# Substitutions in a nanobody against RlmB

The target was 23S rRNA (guanosine(2251)-2'-O)-methyltransferase RlmB from a Eubacteriaceae bacterium.

Target sequence: MEFLHIEGKRAVEEAIKAGAKINYIMLADGLHLGNIVALAKEHRIRTKMVSRTKMDYTSKTKKHQGVIAVLSAFDYSDIDDMLDKAKTNNEKPFLIIADQITDPHNLGAIIRSAECFGAHGLILPKNRSAEVNETVYRSSSGAASRVKIARVTNLTNEISRLKQKGFWIIGADMEGSSLEETDFDLPLALVLGAEGSGISRLVKEKCDFITGIPLKGHVTSLNVSVAAGILFYKISQSRR

Starting nanobody, numbered sequentially along the chain: EVQLVESGGGLVQAGGSLRLSCVASGITLGDGQQAWYRQPPGNERDWVATIIKSNTRYADSVKGRFTVSRDNAKNTLYLQMNSLEPEDTATYYCWDYDHDIWGQGTLVTVSS

Folding the sequences together gives this model.
């Protein structure tokens, strides 16, 4: 069993406030960490004081700032939790499907943008995807504690279930229609694919529409996390 | 009273056509989301087609043969069914997503 570490003062503070299931928090001797100690006590989270040397040895990021939260595993959500969030907020659902996003830095950035633009959740396949690990958590600036994230065995089956629930599936691909011409004001799942290969064939066949970002330059594609940010902004604008 | 009432079902030979209607009362279909479902004899209810605003989509089994449309002046949803096959035999239901309301169904029988 692999343990998840959340490292750094701000990331750990955000994780505590968001209700992450933390087993315990390691604190370095000789540092003033009163805010974290107070938050941990308020949320009934164990703390352990450790030497700086042990903390440096234990650290996976080497940027711990004297604070490491230890979790057994990331607490993945059910898709129904995402639908409930949309209903509670009186909003049309907005979900993201990450097809073959294997770079944890890209996944973390996508999660961060999803939180910023009010997505109700993110769906990952169990295989051929980055897991929500320490790198993803750090790259999301702790947003992984606030965004509902589900793992599913088969994306095409889940897409079929979403369609039965009234969702419309829009795939992001550079060969798609301009995002300016795409109607995003629907119960929506946006599919993001791998850089280079894009959305997998079987998943792309299940998309109702394909949308793209018009580019003027000679470079023919954007980094997937940058493309996601642009699309999420456009989606949030169309739903106000 | 809010209801959806389907009509236009019947017996038709393979290769034939039918147009189903679903008249709404007590609600306005408008730019909302509506769908057609069907339940073959002895089987579960299957999705057929969906419309929201001007967007439409279809189950693979009916793509190219069926067309969903809406006439807002008549507050009516339609399903145009062409090139009918015996496998299309089912009770057809309309559904309004926003109000979670189903019609009573209309039976379509396609003979070989």
């Amino acid at each position: 069993m692999e343990f998840l570490h959340i490292e750094g003062k701000r990331a750990v503070e955000e994780a505590i406030k968001a209700g992450a299931k933390i087993n315990y928090i390691m604190l370095a001797d000789g540092l003033h960490l009163g805010n974290i100690v107070a938050l941990a006590k308020e949320h009934r989270i164990r703390t352990k004081m450790v030497s700086r040397t042990k903390m440096d040895y234990t650290s996976k990021t080497k940027k711990h700032q004297g604070v490491i939260a230890v979790l057994s595993a990331f607490d993945y959500s059910d898709i129904d939790d995402m639908l409930d969030k949309a209903k509670t907020n009186n909003e049309k659902p907005f979900l993201i499907i990450a097809d073959q996003i294997t770079d944890p830095h890209n996944l973390g950035a996508i999660i961060r943008s999803a939180e910023c633009f009010g997505a109700h959740g993110l769906i990952l396949p169990k295989n051929r995807s980055a897991e929500v690990n320490e790198t993803v958590y750090r790259s999301s600036s702790g947003a992984a504690s606030r965004v509902k994230i589900a793992r599913v065995t088969n994306l095409t089956n889940e897409i079929s279930r979403l369609k039965q629930k009234g969702f419309w599936i829009i795939g992001a691909d550079m060969e798609g229609s301009s995002l300016e011409e795409t109607d995003f004001d629907l119960p929506l799942a946006l599919v993001l694919g791998a850089e280079g290969s894009g959305i997998s064939r079987l998943v792309k066949e299940k998309c109702d529409f394909i949308t793209g970002i018009p580019l003027k330059g000679h470079v023919t594609s954007l980094n997937v996390s940058v493309a996601a940010g642009i699309l999420f902004y456009k989606i949030s604008q169309s739903r106000r | 009273e809010v209801q959806l009432v389907e009509s236009g079902g019947g017996l038709v030979q393979a290769g034939g056509s039918l147009r189903l209607s679903c008249v709404a009362s007590g609600i306005t279909l408008g730019d909302g989301q509506q769908a057609w479902y069907r339940q073959p004899p002895g089987n579960e209810r299957d999705w057929v087609a969906t419309i929201i605003k001007s967007n439409t989509r279809y189950a693979d089994s009916v793509k190219g043969r069926f067309t969903v449309s809406r006439d807002n002046a008549k507050n009516t949803l339609y399903l145009q069914m062409n090139s009918l096959e015996p496998e299309d035999t089912a009770t057809y239901y309309c559904w309004d997503y926003d109000h979670d309301i189903w019609g009573q169904g209309t039976l379509v029988t396609v003979s070989s």

All structures and binding outcomes described here came from prediction, not measurement.

## Lys53Ile

The first mutant replaced Lys53 in the binder's CDR2, which formed salt bridges with target Asp183 and Asp185, hydrogen-bonded to the Asp185 backbone, and lay near the like-charged target Lys92.

Lys53Ile was predicted to weaken binding greatly, and the starting design remained the incumbent. The mutant could not be placed reliably on the target, probably because isoleucine offered the two aspartates no countercharge.

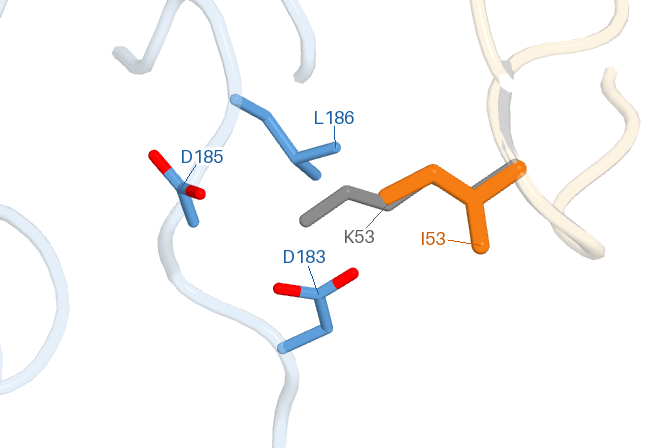
Lys53Ile overlaid on the earlier pose, with the old side chain gray, the new one orange, and target Asp183, Asp185 and Leu186 blue. In every panel, a dashed line is a polar contact in that particular model; only those that persist from model to model count as bonds in the text.

## Ile52Leu and Arg57Asn

In CDR2, Ile52 rested against target Trp168 and Leu186. Arg57 touched target Trp168, formed a salt bridge with Asp208, and hydrogen-bonded to the backbone of Lys163 and Phe167.

In predicted binding, Ile52Leu with Arg57Asn made the binder superior to the incumbent, and both were carried forward. Leu52 kept the same partners, while Asn57 lay against Trp168 and hydrogen-bonded to Asp208. Binder Gln33 shifted its packing from target Gly166 to Trp168 and Pro187, and binder Tyr37 gained a hydrogen bond to the backbone of target Gln164. The nanobody may have settled more snugly, though neither substitution could be credited alone.

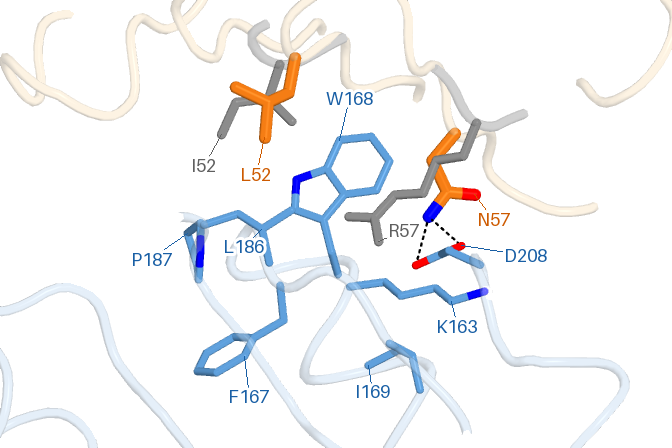
Ile52Leu and Arg57Asn with target residues including Lys163, Trp168, Leu186 and Asp208.

## Thr50Leu and Asn57Gln

Both CDR2 residues, Thr50 and Asn57, leaned on target Trp168, and Asn57 also hydrogen-bonded to target Asp208.

Relative to the incumbent, the mutant was expected to bind far worse and was discarded. No dependable binding mode emerged. Both replacements were larger and may have crowded the tryptophan.

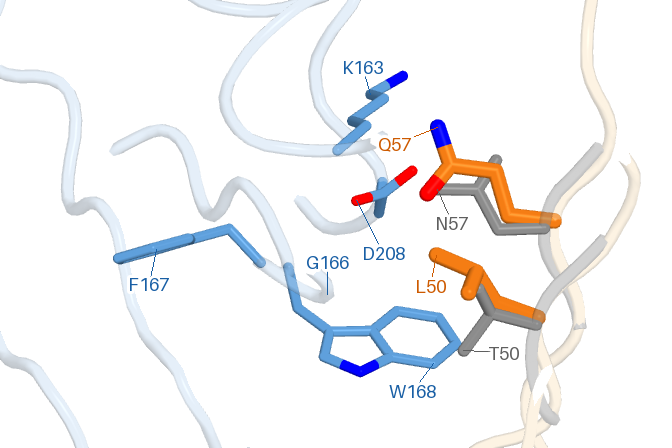
Thr50Leu and Asn57Gln overlaid on the earlier pose, near target Lys163, Trp168 and Asp208.

## Asn55Trp and Tyr97Ile

Asn55 in CDR2 contacted target Trp168 and Phe209, while Tyr97 in CDR3 lay against target Pro187.

Together, Asn55Trp and Tyr97Ile sharply weakened modelled binding and were dropped. Trp55 added a contact with target Leu186, but Ile97 made no lasting contact, and binder Gln33 lost its hold on Trp168 and Pro187. Those losses plausibly outweighed the added hydrophobic packing.

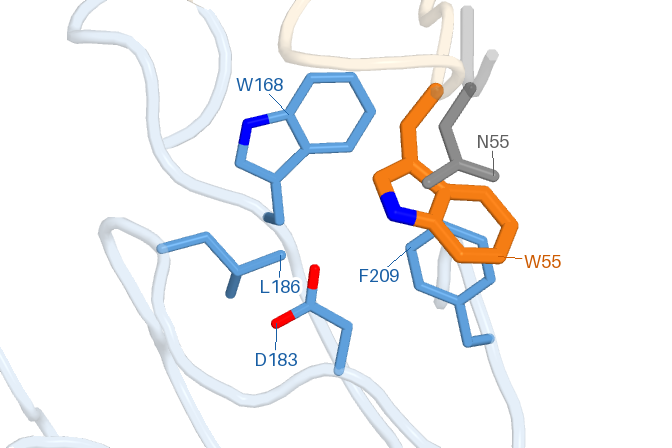
Asn55Trp with target Trp168, Asp183, Leu186 and Phe209.

## Gln34Tyr

Gln34 in CDR1 had no consistent contact with the target.

Gln34Tyr left predicted binding on par with the incumbent and was not kept. The tyrosine found no partner either, which likely explained the indifference.

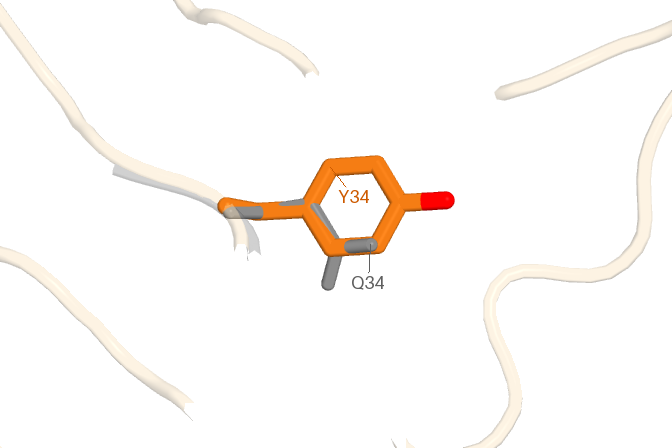
Gln34Tyr, with no target residue near enough to draw.

## Ile51Met

Ile51 in CDR2 only grazed target Trp168.

Relative to the incumbent, Ile51Met was expected to bind about the same, so isoleucine stayed. Methionine made the same marginal contact, suggesting that this hydrophobic swap changed little at the interface.

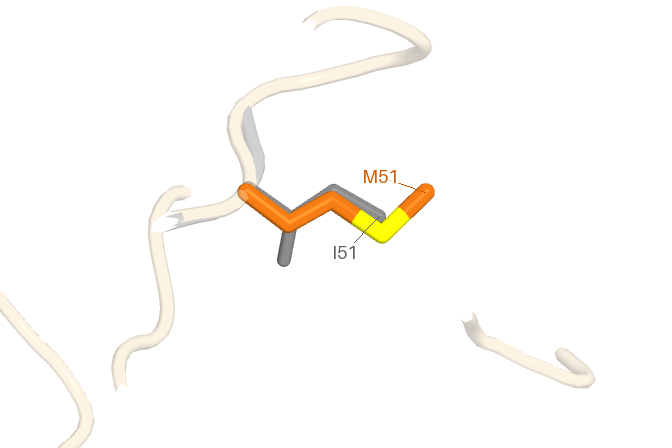
Ile51Met, with no target residue within drawing range.

## Thr56Val

Thr56, also in CDR2, sat at the fringe of target Trp168.

Thr56Val had essentially no effect on computed binding and was not adopted. The similarly sized valine brushed Trp168 just as lightly, so the threonine hydroxyl apparently contributed little.

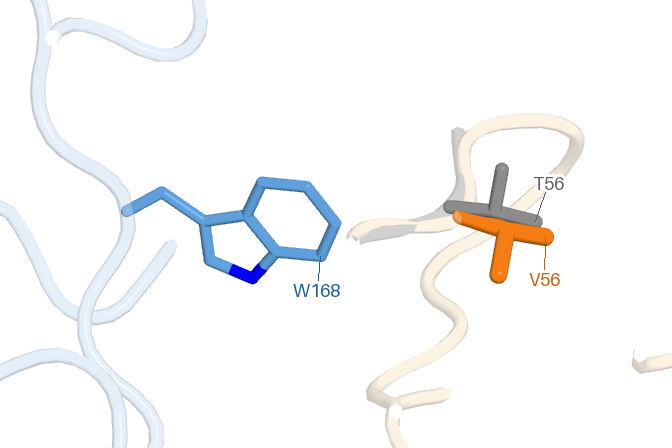
Thr56Val beside target Trp168.

## His99Arg

His99 in CDR3 made no sustained contact with the target.

In modelled binding, His99Arg made the binder superior to the incumbent, and it was carried forward. Arg99 made no sustained contact either, so the contacts did not explain the gain.

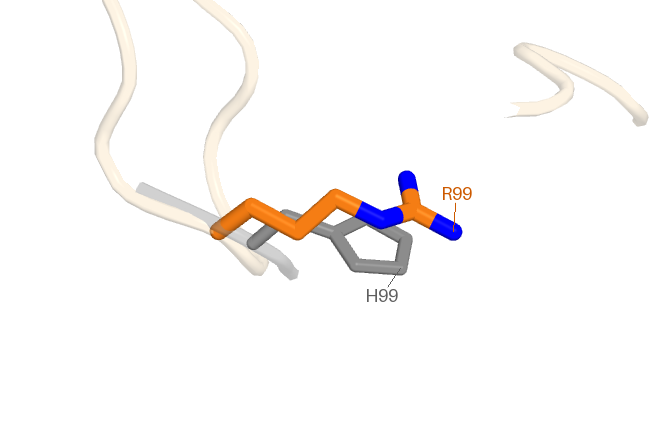
His99Arg, with no target residue close enough to show.

## Ser54Lys and Trp95His

Ser54 in CDR2 had no regular target partner, and Trp95 in CDR3 only skimmed target Lys165 and Gly166.

Relative to the incumbent, this mutant was predicted to bind better, and both substitutions were kept. Neither Lys54 nor His95 engaged the target steadily. Removing bulk from the rim might have helped, but the contacts gave no clear reason, and neither change was tested alone.

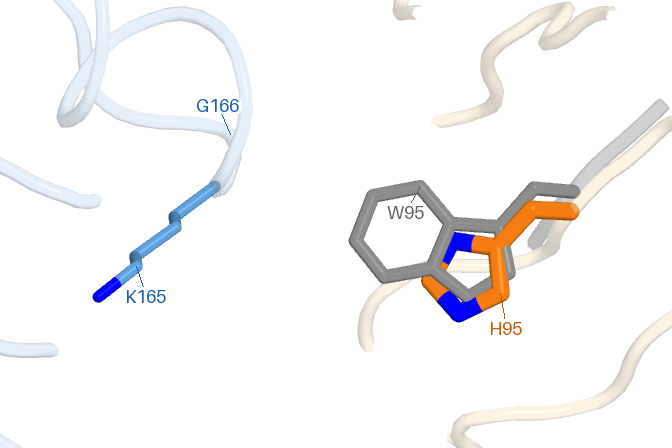
Trp95His with target Lys165 and Gly166.

## Gln33Val and Thr56Tyr

Gln33 in CDR1 hydrogen-bonded to target Trp168 and the Gly166 backbone, and packed against Pro187. Binder Thr56 scarcely reached Trp168.

Gln33Val with Thr56Tyr was predicted to weaken binding severely, and the incumbent stood. The mutant had no convincing placement. Valine's side chain could not supply glutamine's hydrogen bonds, a likely cause, although the bulky tyrosine may have contributed.

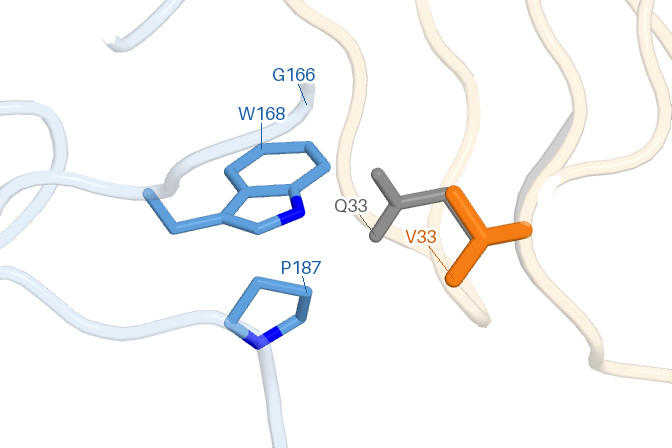
Gln33Val overlaid on the earlier pose, with target Gly166, Trp168 and Pro187.

## Asn55Phe and Tyr97Asp

Binder Asn55 rested on target Trp168 and Phe209, and binder Tyr97 on target Gly166 and Pro187.

In predicted binding, Asn55Phe with Tyr97Asp was on par with the incumbent, and neither was retained. Phe55 extended its contacts to target Asp183 and Leu186, whereas Asp97 merely grazed Gly166. A gain at one position may have offset a loss at the other.

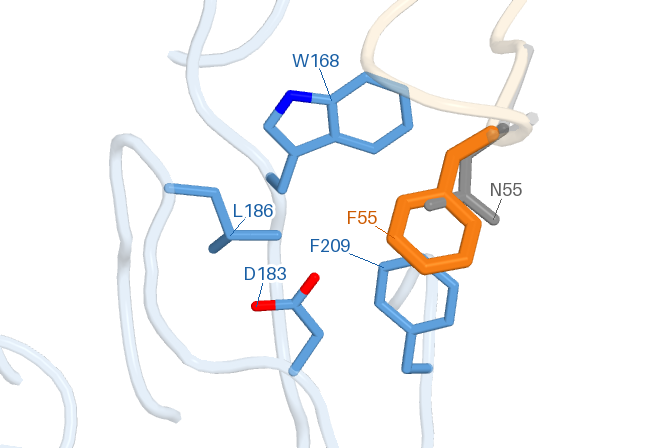
Asn55Phe among target Trp168, Asp183, Leu186 and Phe209.

## Tyr97Glu

This mutant changed only Tyr97, the CDR3 residue covering target Gly166 and Pro187.

Relative to the incumbent, Tyr97Glu was expected to bind much worse and was rejected. Glu97 hardly reached Gly166, and binder Gln33 also lost contact with Pro187. An aromatic ring probably suited this glycine and proline surface better than a flexible, charged side chain.

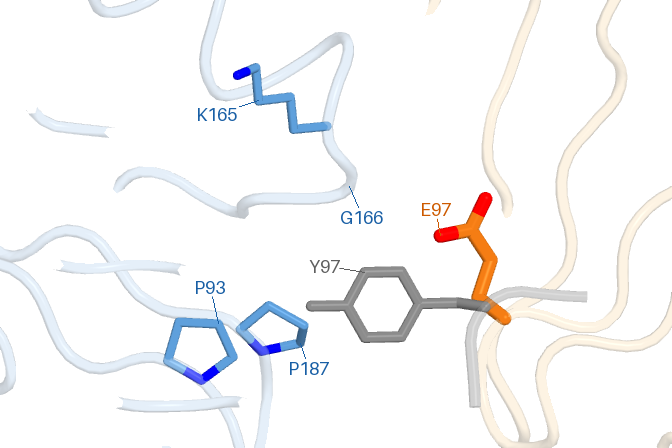
Tyr97Glu with target Pro93, Lys165, Gly166 and Pro187.

## Leu52Tyr and Tyr97Asn

Binder Leu52 nestled against target Trp168 and Leu186, while binder Tyr97 covered target Gly166 and Pro187.

Leu52Tyr with Tyr97Asn weakened computed binding, leaving the incumbent in place. Tyr52 kept leucine's partners and added hydrogen bonds to target Lys92 and the Asp185 backbone. However, Asn97 had no stable contact, and binder Gln33 slipped off Pro187. The new bonds seemingly fell short of replacing the lost packing.

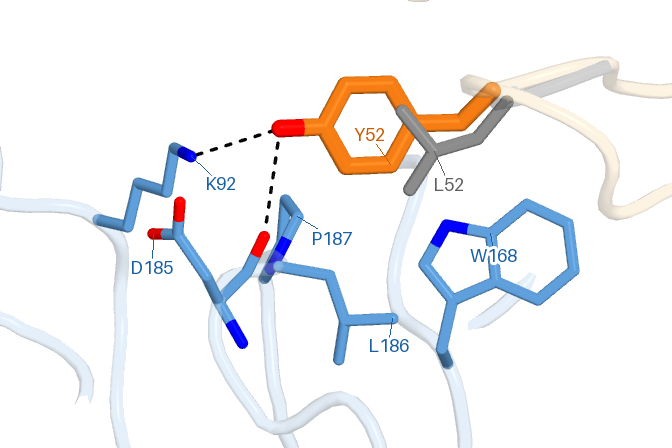
Leu52Tyr with target Lys92, Trp168, Asp185, Leu186 and Pro187.

## Thr50Trp and Tyr97Met

Thr50 in CDR2 sat against target Trp168, and Tyr97 in CDR3 against target Gly166 and Pro187.

In modelled binding, these substitutions made the binder far inferior to the incumbent, and both were dropped. Trp50 hydrogen-bonded to the backbone of target Lys163 and touched Gly166, Phe167 and Trp168, while Met97 met target Lys165. Yet binder Gln33 lost its Trp168 hydrogen bond and Pro187 contact, and binder Leu52 came away from Trp168. The large ring may have displaced established contacts, though losing Tyr97 could also have accounted for the decline.

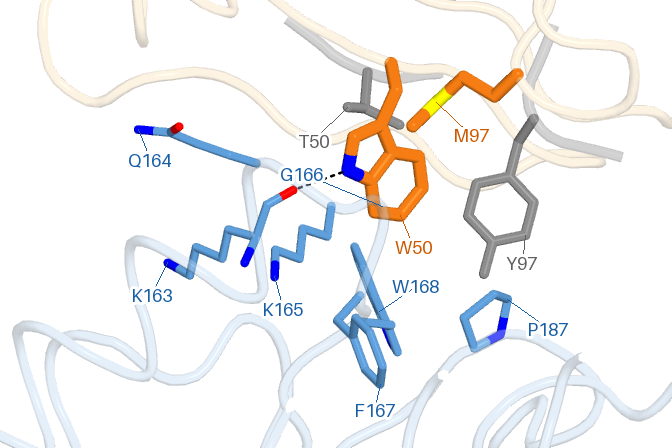
Thr50Trp and Tyr97Met with target Lys163 through Trp168 and Pro187.

## Leu52Phe and Asn57Tyr

Binder Leu52 and Asn57 both touched target Trp168, with Leu52 also meeting target Leu186 and Asn57 hydrogen-bonding to target Asp208.

Relative to the incumbent, the mutant was predicted to bind far worse and was set aside. Its position on the target was uncertain. Two added rings may have overfilled the space around Trp168 and disrupted the bond to Asp208.

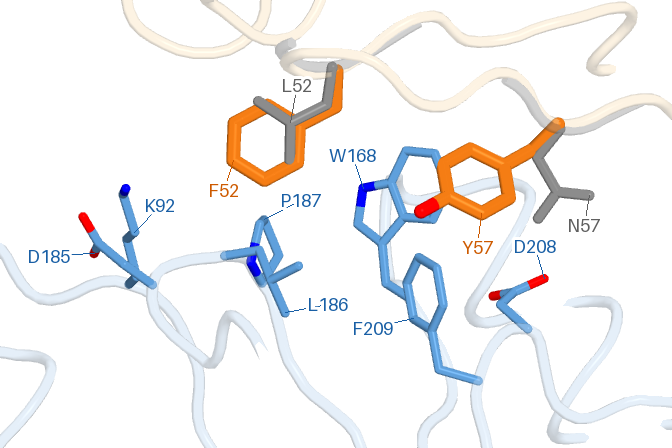
Leu52Phe and Asn57Tyr overlaid on the earlier pose, near target Trp168, Leu186, Asp208 and Phe209.

## Gln33Leu and Thr56Leu

Binder Gln33 linked target Gly166 and Trp168 through hydrogen bonds and touched Pro187, whereas binder Thr56 only brushed Trp168.

Gln33Leu with Thr56Leu greatly weakened predicted binding, and neither was kept. No reliable complex emerged. Since position 56 had tolerated valine, loss of the Gln33 amide was the likelier cause, though it was not isolated.

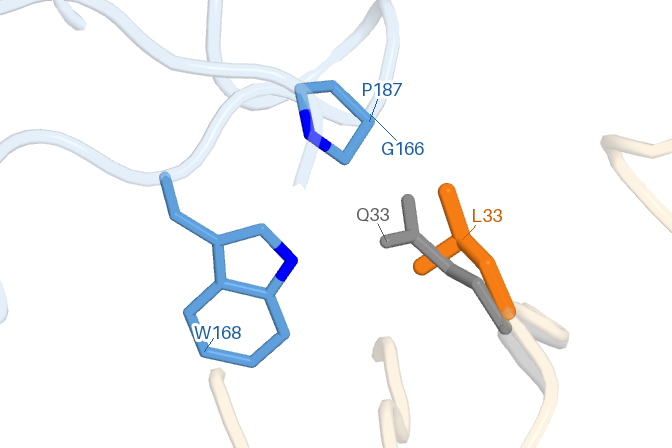
Gln33Leu overlaid on the earlier pose, with target Gly166, Trp168 and Pro187.

## Ile51Leu and Leu52Asp

In CDR2, Ile51 made glancing contact with target Trp168, while Leu52 packed against both Trp168 and target Leu186.

In expected binding, Ile51Leu with Leu52Asp was on par with the incumbent, which stayed. Leu51 remained peripheral, and Asp52 kept both contacts despite approaching the like-charged target Asp183. New hydrogen bonds joined the backbone of binder Trp47 to target Gln164, and binder Lys53 to the backbone of target Asp185, perhaps balancing that repulsion.

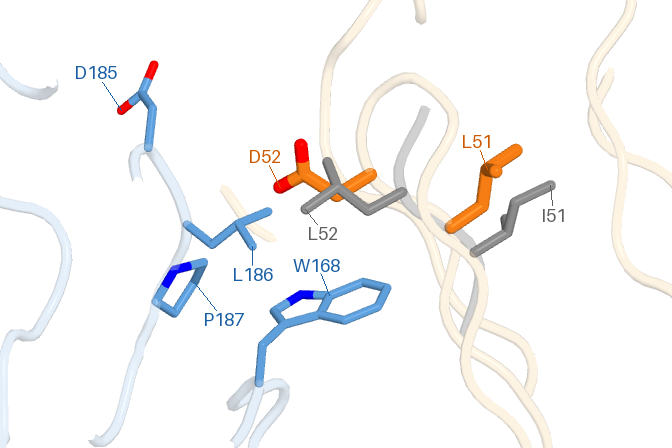
Ile51Leu and Leu52Asp with target Trp168, Asp185, Leu186 and Pro187.

## Ile52Leu, Ser54Lys, Arg57Asn, Trp95His and His99Arg combined

The best design carried these five substitutions. It had a confidently modelled interface and was predicted to bind far better than the starting nanobody.

Final sequence: EVQLVESGGGLVQAGGSLRLSCVASGITLGDGQQAWYRQPPGNERDWVATILKKNTNYADSVKGRFTVSRDNAKNTLYLQMNSLEPEDTATYYCHDYDRDIWGQGTLVTVSS

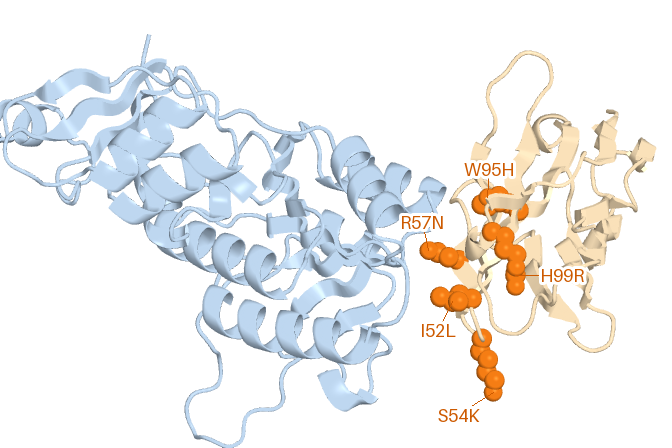
The whole final complex, with the target pale blue, the binder pale orange, and side chains that differ from the start as orange spheres.

The predictions favored a binder that surrounded target Trp168 with modestly sized side chains: Thr50, Leu52, Asn55 and Asn57. They also favored an amide at binder position 33 to hydrogen-bond with target Gly166 and Trp168, a positive charge at 53 facing target Asp183, a short polar residue at 57 for target Asp208, and tyrosine at 97 over target Gly166 and Pro187. In the binder's framework, Tyr37 bonded to target Gln164, Trp47 lay against target Lys163 and Gln164, and Asp60 paired with target Lys206. Binder Arg99 and the Lys54 and His95 pair were favored without steady contacts.

There was some latitude at binder positions 34, 51 and 56, and Asp52 and Phe55 were each tolerated within a double mutant. The clearest things to avoid, shown by single substitutions, were exchanging Lys53 for a hydrophobic residue and Tyr97 for glutamate. Less directly, paired substitutions argued against hydrophobic replacements for Gln33, larger residues in place of Thr50 or Asn57, and aromatic rings at position 52.